Client: A glutamate on one strand of my target faces a loop of my nanobody, with a methionine nearby. The target is a carrier domain-containing protein from Paenibacillus, possibly just one domain of it.

Target: MMDSKIFEIIKDVVNSYLLELDQVVVIESEVIYGNNKIEYALSSDEYMASISILQNLTYDFFVLDIESETAIVSKTEQFKEIDELFCDLKVDIASFANFKK

Starting nanobody: QVQLQESGGGLVQTGGSLRLSCKASGRTSGVFKMAWSRQAPGKQREFVASIQLVAGKTYYSGSVKGRFTVSRDNAKETVYLQMNDLKPEDSAVYYCAAGTPYALRGSGEEGYYWGRGTQVTVSS

Structure prediction before any mutation:
């Protein structure tokens, strides 16, 4: 029961971090896949990001330049504590929102 | 799972127009973009156009830019491809695809659901 709530907590945290941004970031998709993971597609004017967070706290963050289709960021980490993951998540969302050409 | 149903293909004269439709059904909540690709006999499948479903941004291959327009309905369940000024080289099977976040990693066709395709034939 507590494990099934982890993805709802993540949804609240992501929403909180997006509300802190000066730049417009669109949630293109947000999907919980059972008890396995939550996935996001985020967009800005020139970039797209994919975020994947698994039940075991495997965190995947990927940023693509839309025009060139070039990977800007490709990062996969496994965390022992969710608070550590949230620290990285906040930095990564803020960084994504500030990418400019 | 996501099911895609294309419609609107057919035979048309050079210079003519067709409008393709693709309706997505099933578990569509993870789909963030829809795309059109095409495949002519003996050729590889090639990208035609795509649209981000929430943001509404559109992208086109160079060969169709200015002639084709991709759009979506308000419910974001149906995507259209308006094809104007059609040329014989536009003849192909047109496929609708629905992309999930995994598709952003460029893993070929992983992260996409595909329709069966609809034939477009442009006669001279």
């Amino acid at each position: 029961m507590m494990d099934s709530k982890i993805f709802e907590i993540i949804k609240d945290v992501v929403n909180s971090y997006l509300l802190e941004l000066d730049q417009v970031v669109v949630i293109e998709s947000e999907v919980i896949y059972g008890n396995n993971k939550i996935e996001y597609a985020l967009s800005s004017d020139e970039y797209m990001a994919s975020i994947s967070i698994l039940q075991n706290l495997t965190y995947d963050f990927f940023v693509l330049d839309i025009e060139s289709e070039t990977a800007i960021v490709s990062k996969t980490e496994q965390f022992k504590e969710i608070d550590e993951l949230f620290c990285d998540l906040k930095v990564d969302i803020a960084s994504f929102a500030n990418f400019k050409k | 799972q996501v099911q895609l149903q294309e419609s609107g293909g057919g035979l048309v004269q050079t210079g003519g127009s067709l409008r393709l439709s693709c309706k997505a059904s099933g578990r569509t909540s993870g789909v963030f973009k829809m795309a059109w690709s095409r495949q002519a006999p003996g050729k590889q499948r090639e990208f035609v156009a795509s649209i981000q479903l929430v943001a509404g941004k559109t992208y086109y291959s160079g060969s169709v830019k200015g002639r084709f327009t991709v759009s979506r309905d308000n419910a974001k369940e149906t995507v259209y491809l308006q094809m104007n000024d059609l040329k014989p080289e536009d003849s192909a099977v047109y496929y609708c695809a629905a992309g999930t976040p995994y598709a952003l990693r460029g893993s070929g066709e992983e992260g996409y659901y595909w329709g069966r395709g609809t034939q477009v034939t442009v006669s001279s």

Consultant: Those are the target's Glu28 and Met48, on a surface of strands bordered by loops. I number each chain sequentially, without an antibody scheme, and every swap is in the nanobody. All structures and binding effects here are computed, not measured.

Client: What does p.Arg105Lys do in CDR3?

Consultant: It is predicted to be very harmful. Arg105 forms a salt bridge with the target's Asp60 and lies against its Phe62. Lysine keeps the charge but loses the flat guanidinium group, and the mutant has no reliable docked structure to show whether that matters. The start remains the running best.

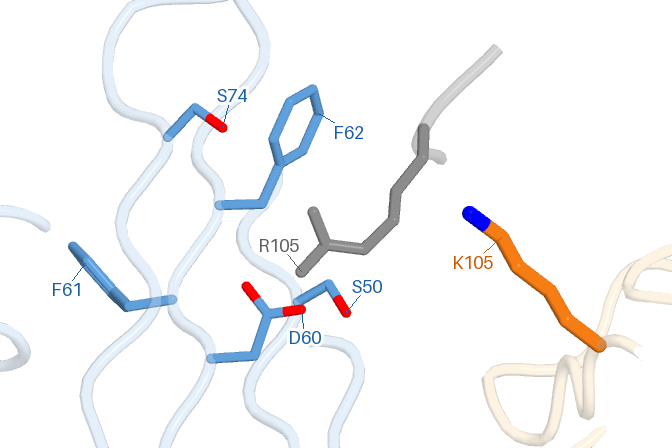
The p.Arg105Lys mutant is overlaid on the earlier pose near Asp60 and Phe62, with the old side chain gray, the new one orange and target residues blue. In every panel, a dashed line is a polar contact in that particular model; the text counts only contacts that most of the models share.

Client: And p.Arg105Lys together with p.Gln52Thr and p.Lys57Arg in CDR2?

Consultant: That set is predicted to be very helpful, and it becomes the running best. Thr52 keeps glutamine's hydrogen bond to the target's Glu28, drops the one to Ser43 and adds packing on Met48. Arg57 retains lysine's salt bridge with the target's Asp45 and trades a hydrogen bond to that backbone for bonds to Ser43 and the Val24 backbone, as suits a group rich in donors. Lys105 now makes the contacts arginine made. Its failure alone points toward the CDR2 pair, but neither swap can be singled out.

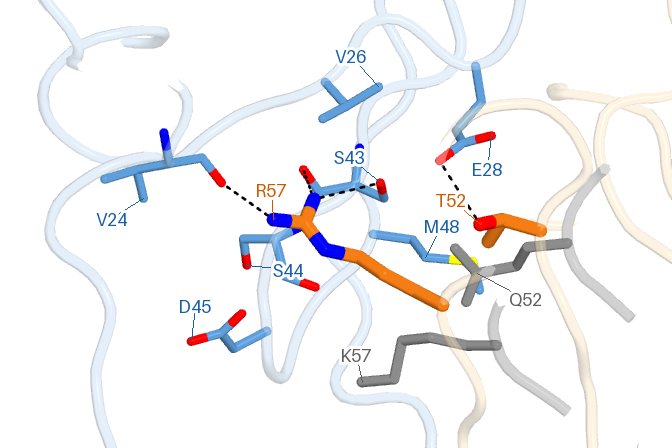
The p.Lys57Arg and p.Gln52Thr swaps are shown with target residues including Glu28, Ser43, Asp45 and Met48.

Client: What about p.Val54Ala, p.Pro101Phe and p.Tyr102Ser?

Consultant: Together they are predicted to be very harmful. In the running best, Val54 touches the target's Val26 and Glu28, Pro101 rests on its strand from Glu39 to Ala41, and Tyr102 has no stable contact. No dependable pose emerges for the mutant. Phenylalanine might crowd the strand or loosen CDR3, but the three effects cannot be separated here.

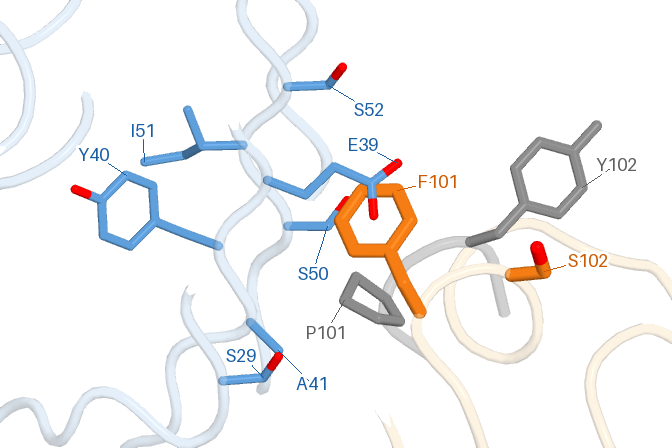
The p.Pro101Phe and p.Tyr102Ser swaps appear near the target's Glu39, Tyr40, Ala41 and Ser50.

Client: How does p.Ala55Ser fare in CDR2?

Consultant: It is predicted to be harmless, with no real gain, so alanine stays. Both residues touch the target's Val26 and make a backbone hydrogen bond with Glu28. The serine hydroxyl adds a bond to Glu28, but the nanobody's Leu53 loses its backbone bond there, which may cancel the benefit.

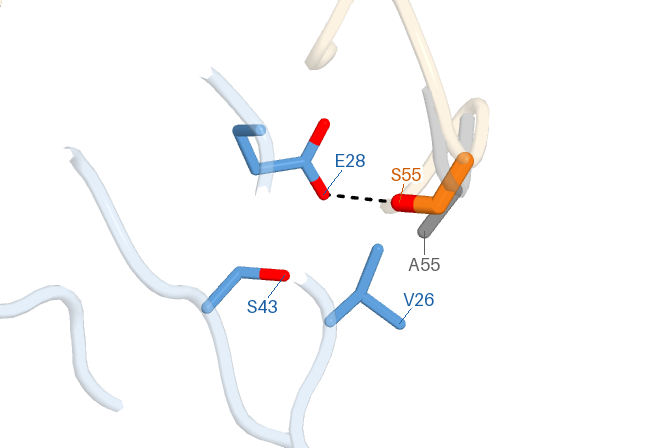
The p.Ala55Ser swap is shown beside the target's Val26, Glu28 and Ser43.

Client: And p.Ala55Lys?

Consultant: Lysine is predicted to be very harmful. A positive charge near the target's Glu28 sounds attractive, yet the mutant cannot be placed with confidence. Since alanine and serine both fit, I infer that this spot against Val26 and Glu28 suits a short side chain.

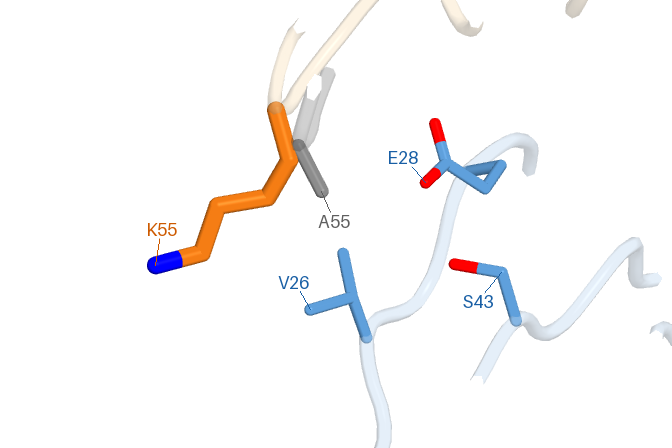
The p.Ala55Lys swap is drawn with the target's Val26, Glu28 and Ser43.

Client: What happens with p.Tyr102Arg in CDR3?

Consultant: The predicted effect is neutral, and tyrosine stays. Neither side chain holds a lasting contact, which probably explains the tolerance. Elsewhere, the nanobody's Leu104 gains the target's Phe62, while its Phe47 and Tyr59 lose the target's Ile66 and Glu46, respectively.

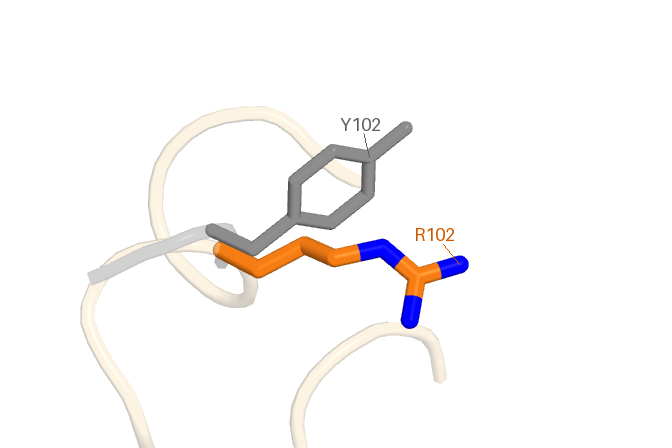
The p.Tyr102Arg swap is shown with no target residue close enough to draw.

Client: What about p.Arg57Thr?

Consultant: This mutant is predicted to be very harmful. Arg57 reaches the target's Val24 and the stretch from Ser43 to Asp45, combining hydrogen bonds, packing and a salt bridge. Threonine, short and uncharged, keeps none of these, and the nanobody's Tyr59 loses its bond to the target's Ser44 backbone. This acidic loop seems to need a long, positive donor.

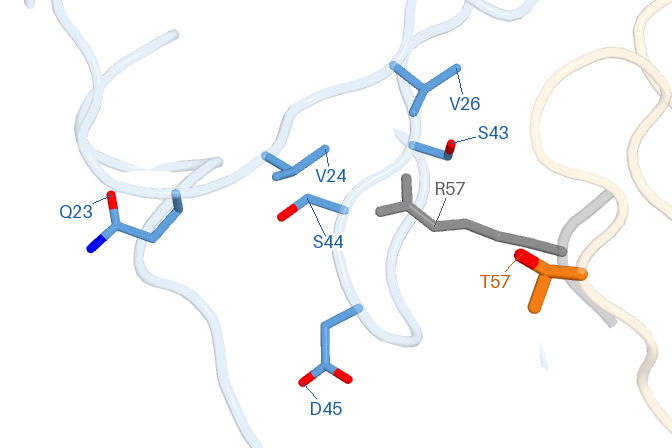
The p.Arg57Thr swap is shown among target residues including Val24, Ser43, Ser44 and Asp45.

Client: And p.Val54Ala on its own?

Consultant: Alone it is predicted to be very helpful, giving a new running best. Alanine gives up valine's contact with the target's Val26 but keeps the packing and backbone bond at Glu28. In CDR3, Pro101 gains a backbone bond with the target's Ser50, and Tyr102 now meets its Phe62. Less bulk may let the whole nanobody settle differently. This also shifts suspicion for the earlier triple mutant toward its CDR3 swaps.

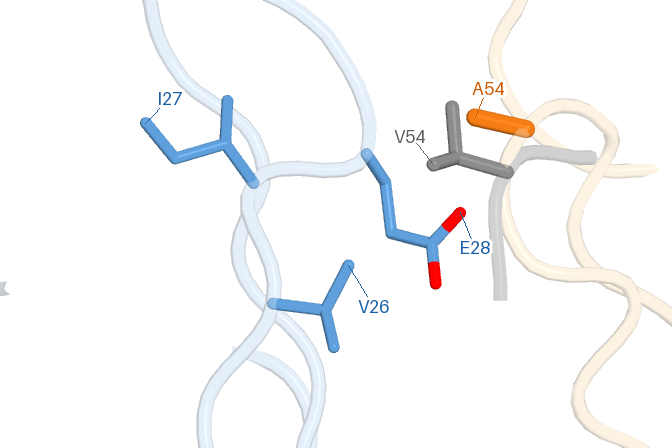
The p.Val54Ala swap lies beside the target's Val26, Ile27 and Glu28.

Client: What does p.Lys105Leu do?

Consultant: It is predicted to be very harmful. By now Lys105 only packs on the target's Phe62, and leucine does too, although the nanobody's Tyr102 loses that ring. The contacts explain little. Losing a positive charge near an acidic surface may contribute.

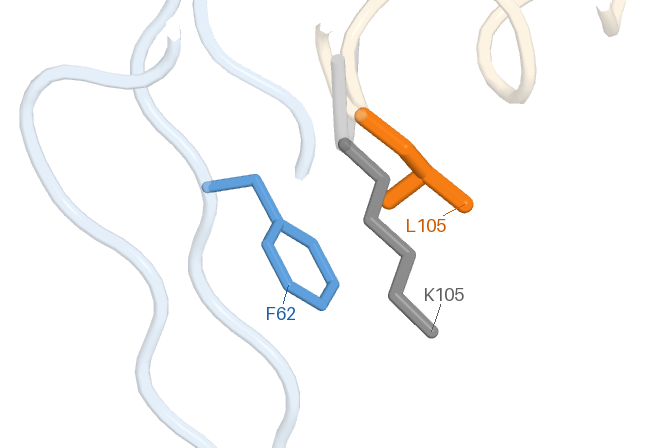
The p.Lys105Leu swap is shown against the target's Phe62.

Client: How about p.Ala55Ser now that position 54 is alanine?

Consultant: Here the swap is predicted to be helpful, and it joins the running best. Serine again keeps the backbone bond and adds a hydroxyl bond to the target's Glu28, while Arg57 gains one to the target's Ser44 backbone. The Leu53 bond already disappeared with p.Val54Ala, so serine may now bring its benefit without that cost.

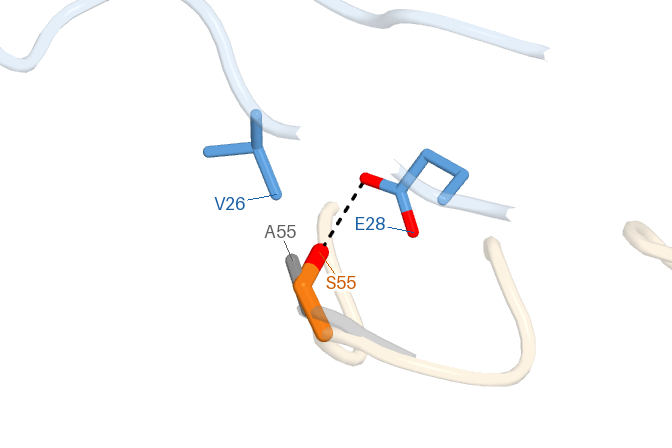
The p.Ala55Ser swap is drawn with the target's Val26 and Glu28.

Client: What about p.Lys33Tyr in CDR1 with p.Arg57Ile and p.Tyr59Phe in CDR2?

Consultant: The combination is predicted to be very harmful. Tyr33 touches the target's Met48 as lysine does. Ile57, however, only grazes the target, losing arginine's hydrogen bonds and salt bridge. Phe59 lacks the hydroxyl that bonds to the target's Ser44 backbone, and it also leaves Met48. Stripping polar groups from that loop is a plausible cause, consistent with p.Arg57Thr, though no swap is isolated.

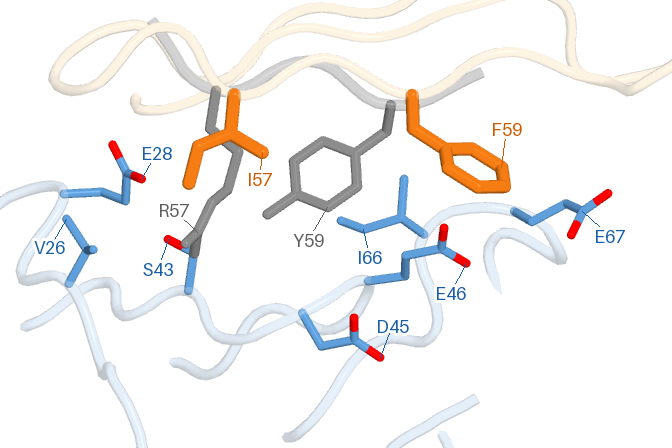
The p.Tyr59Phe and p.Arg57Ile swaps appear with target residues including Ser43, Asp45, Glu46 and Ile66.

Client: And p.Ser50Leu, p.Ala54Ile and p.Tyr59Ala, all in CDR2?

Consultant: These too are predicted to be very harmful. The nanobody's position 50 hardly reaches the target with either residue. Ile54 restores contact with the target's Val26, as valine had. Ala59 still touches the target's Ile66 and adds Glu67, but loses Ser44, Glu46 and Met48, and framework Phe47 comes away from Ile66 and Glu67. Either the missing ring or renewed bulk at 54 could be responsible.

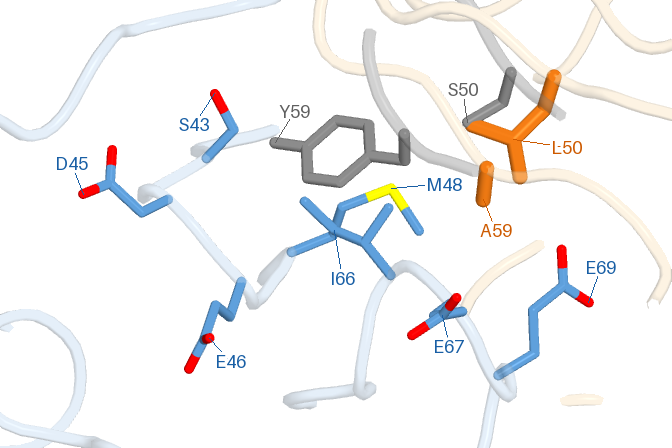
The p.Tyr59Ala and p.Ser50Leu swaps are shown with target residues including Glu46, Met48, Ile66 and Glu69.

Client: What of p.Thr52His, p.Ala54Tyr and p.Leu104Val?

Consultant: This mutant is predicted to be very harmful. Thr52 and Ala54 sit against the target's Glu28, while Leu104 in CDR3 covers its Met48, Ala49, Ser50 and Leu64. Rings might crowd the first patch and valine might underfill the second, but without a credible pose both ideas are guesses.

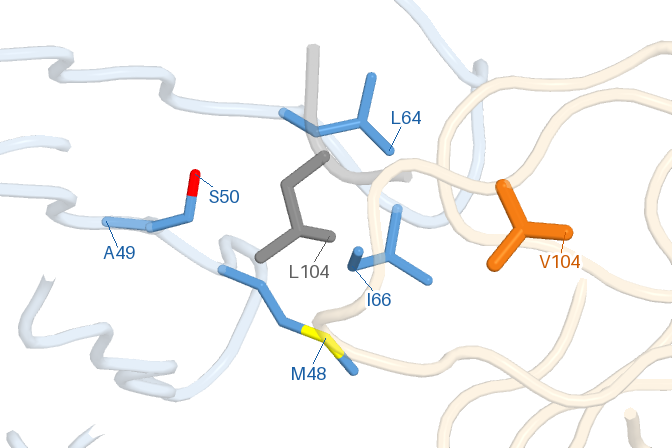
The p.Leu104Val swap is overlaid on the earlier pose near the target's Met48, Ala49, Ser50 and Leu64.

Client: How does p.Phe32Tyr fare in CDR1?

Consultant: The added hydroxyl is predicted to be very harmful. Tyrosine keeps phenylalanine's packing on the target's Glu28, Ala41 and Met48 and adds Ser29, but gains no hydrogen bond. The nanobody's Lys33 loses Met48, and its Lys65 loses a salt bridge with the target's Glu67. An unpaired polar group may be nudging the interface out of place.

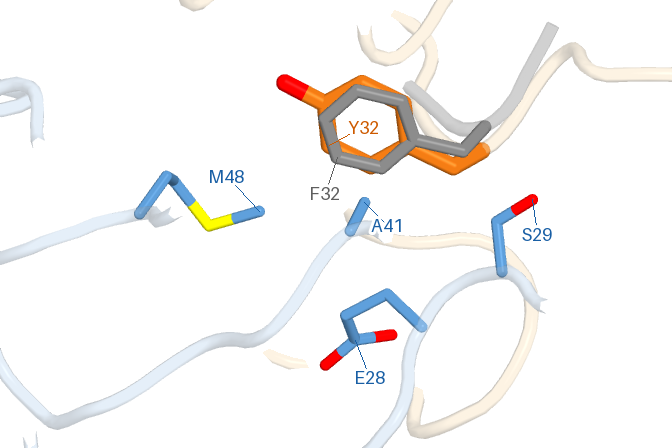
The p.Phe32Tyr swap is shown with the target's Glu28, Ser29, Ala41 and Met48.

Client: And p.Thr52Gly?

Consultant: Glycine is predicted to be very harmful. Threonine bonds to the target's Glu28 and packs against it and Met48, whereas glycine merely brushes them. Neighboring residues gain backbone bonds to Glu28, but Pro101 loses the target's Tyr40 and Ser50. Threonine's hydroxyl and methyl appear well matched to this half-polar, half-greasy spot.

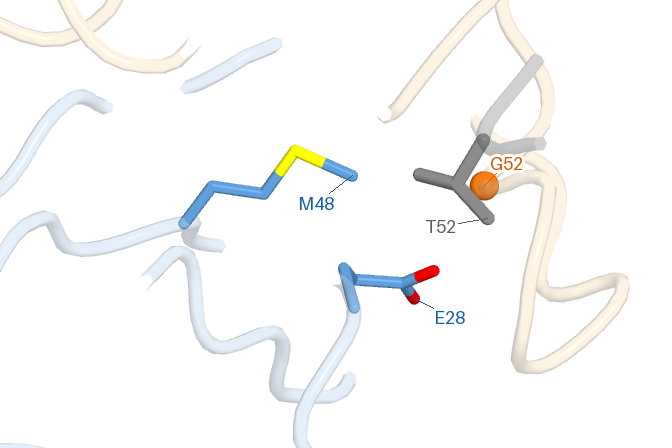
The p.Thr52Gly swap is drawn beside the target's Glu28 and Met48.

Client: What does p.Leu104Tyr do?

Consultant: It is predicted to be very harmful. Leucine fits the largely nonpolar patch of the target's Met48, Ala49, Ser50 and Leu64, and the tyrosine mutant yields no trustworthy complex. A longer, rigid ring with a polar tip may not fit there.

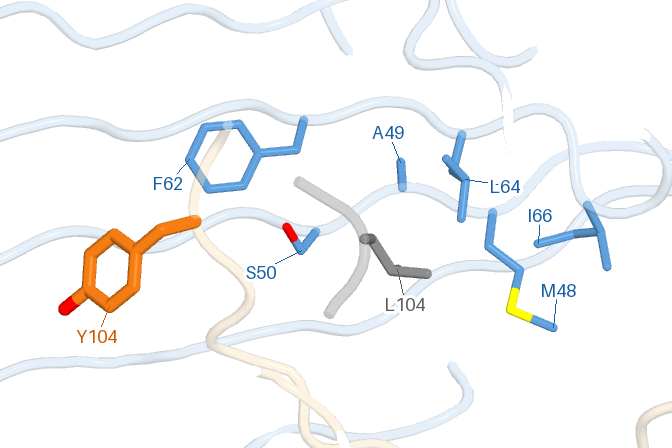
The p.Leu104Tyr mutant is overlaid on the earlier pose near target residues including Met48, Ser50, Phe62 and Leu64.

Client: Which design comes out best overall?

Consultant: The one carrying p.Gln52Thr, p.Val54Ala, p.Ala55Ser, p.Lys57Arg and p.Arg105Lys. It is predicted to be far better than the start, with a confidently modelled interface.

Final nanobody: QVQLQESGGGLVQTGGSLRLSCKASGRTSGVFKMAWSRQAPGKQREFVASITLASGRTYYSGSVKGRFTVSRDNAKETVYLQMNDLKPEDSAVYYCAAGTPYALKGSGEEGYYWGRGTQVTVSS

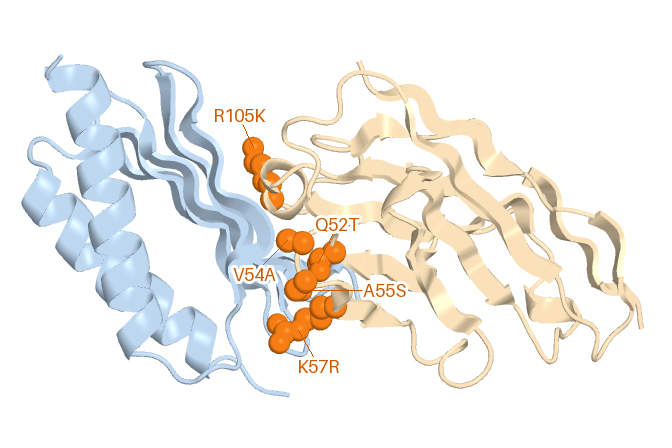
The whole final complex shows the target in pale blue and the nanobody in pale orange, with side chains that differ from the start as orange spheres.

Client: So what does this target want from a binder?

Consultant: Around the target's Glu28, the predictions favor compact residues: hydroxyls at nanobody positions 52 and 55, with alanine at 54. Its Ser43 to Asp45 loop suits the long, charged Arg57, with Tyr59 alongside. Its Met48 region suits nonpolar Phe32 and Leu104, with Pro101 on the neighboring strand. Lys105 is favored over leucine beside the target's Phe62, and framework Arg45, Phe47 and Lys65 meet its Ile66 to Glu69 stretch, although those three are never varied.

The predictions argue against lysine at 55, glycine at 52, short uncharged residues at 57, and tyrosine at 32 or 104. They also favor rechecking a swap when the rest of the design changes, since the same serine at 55 is neutral in one setting and helpful in another.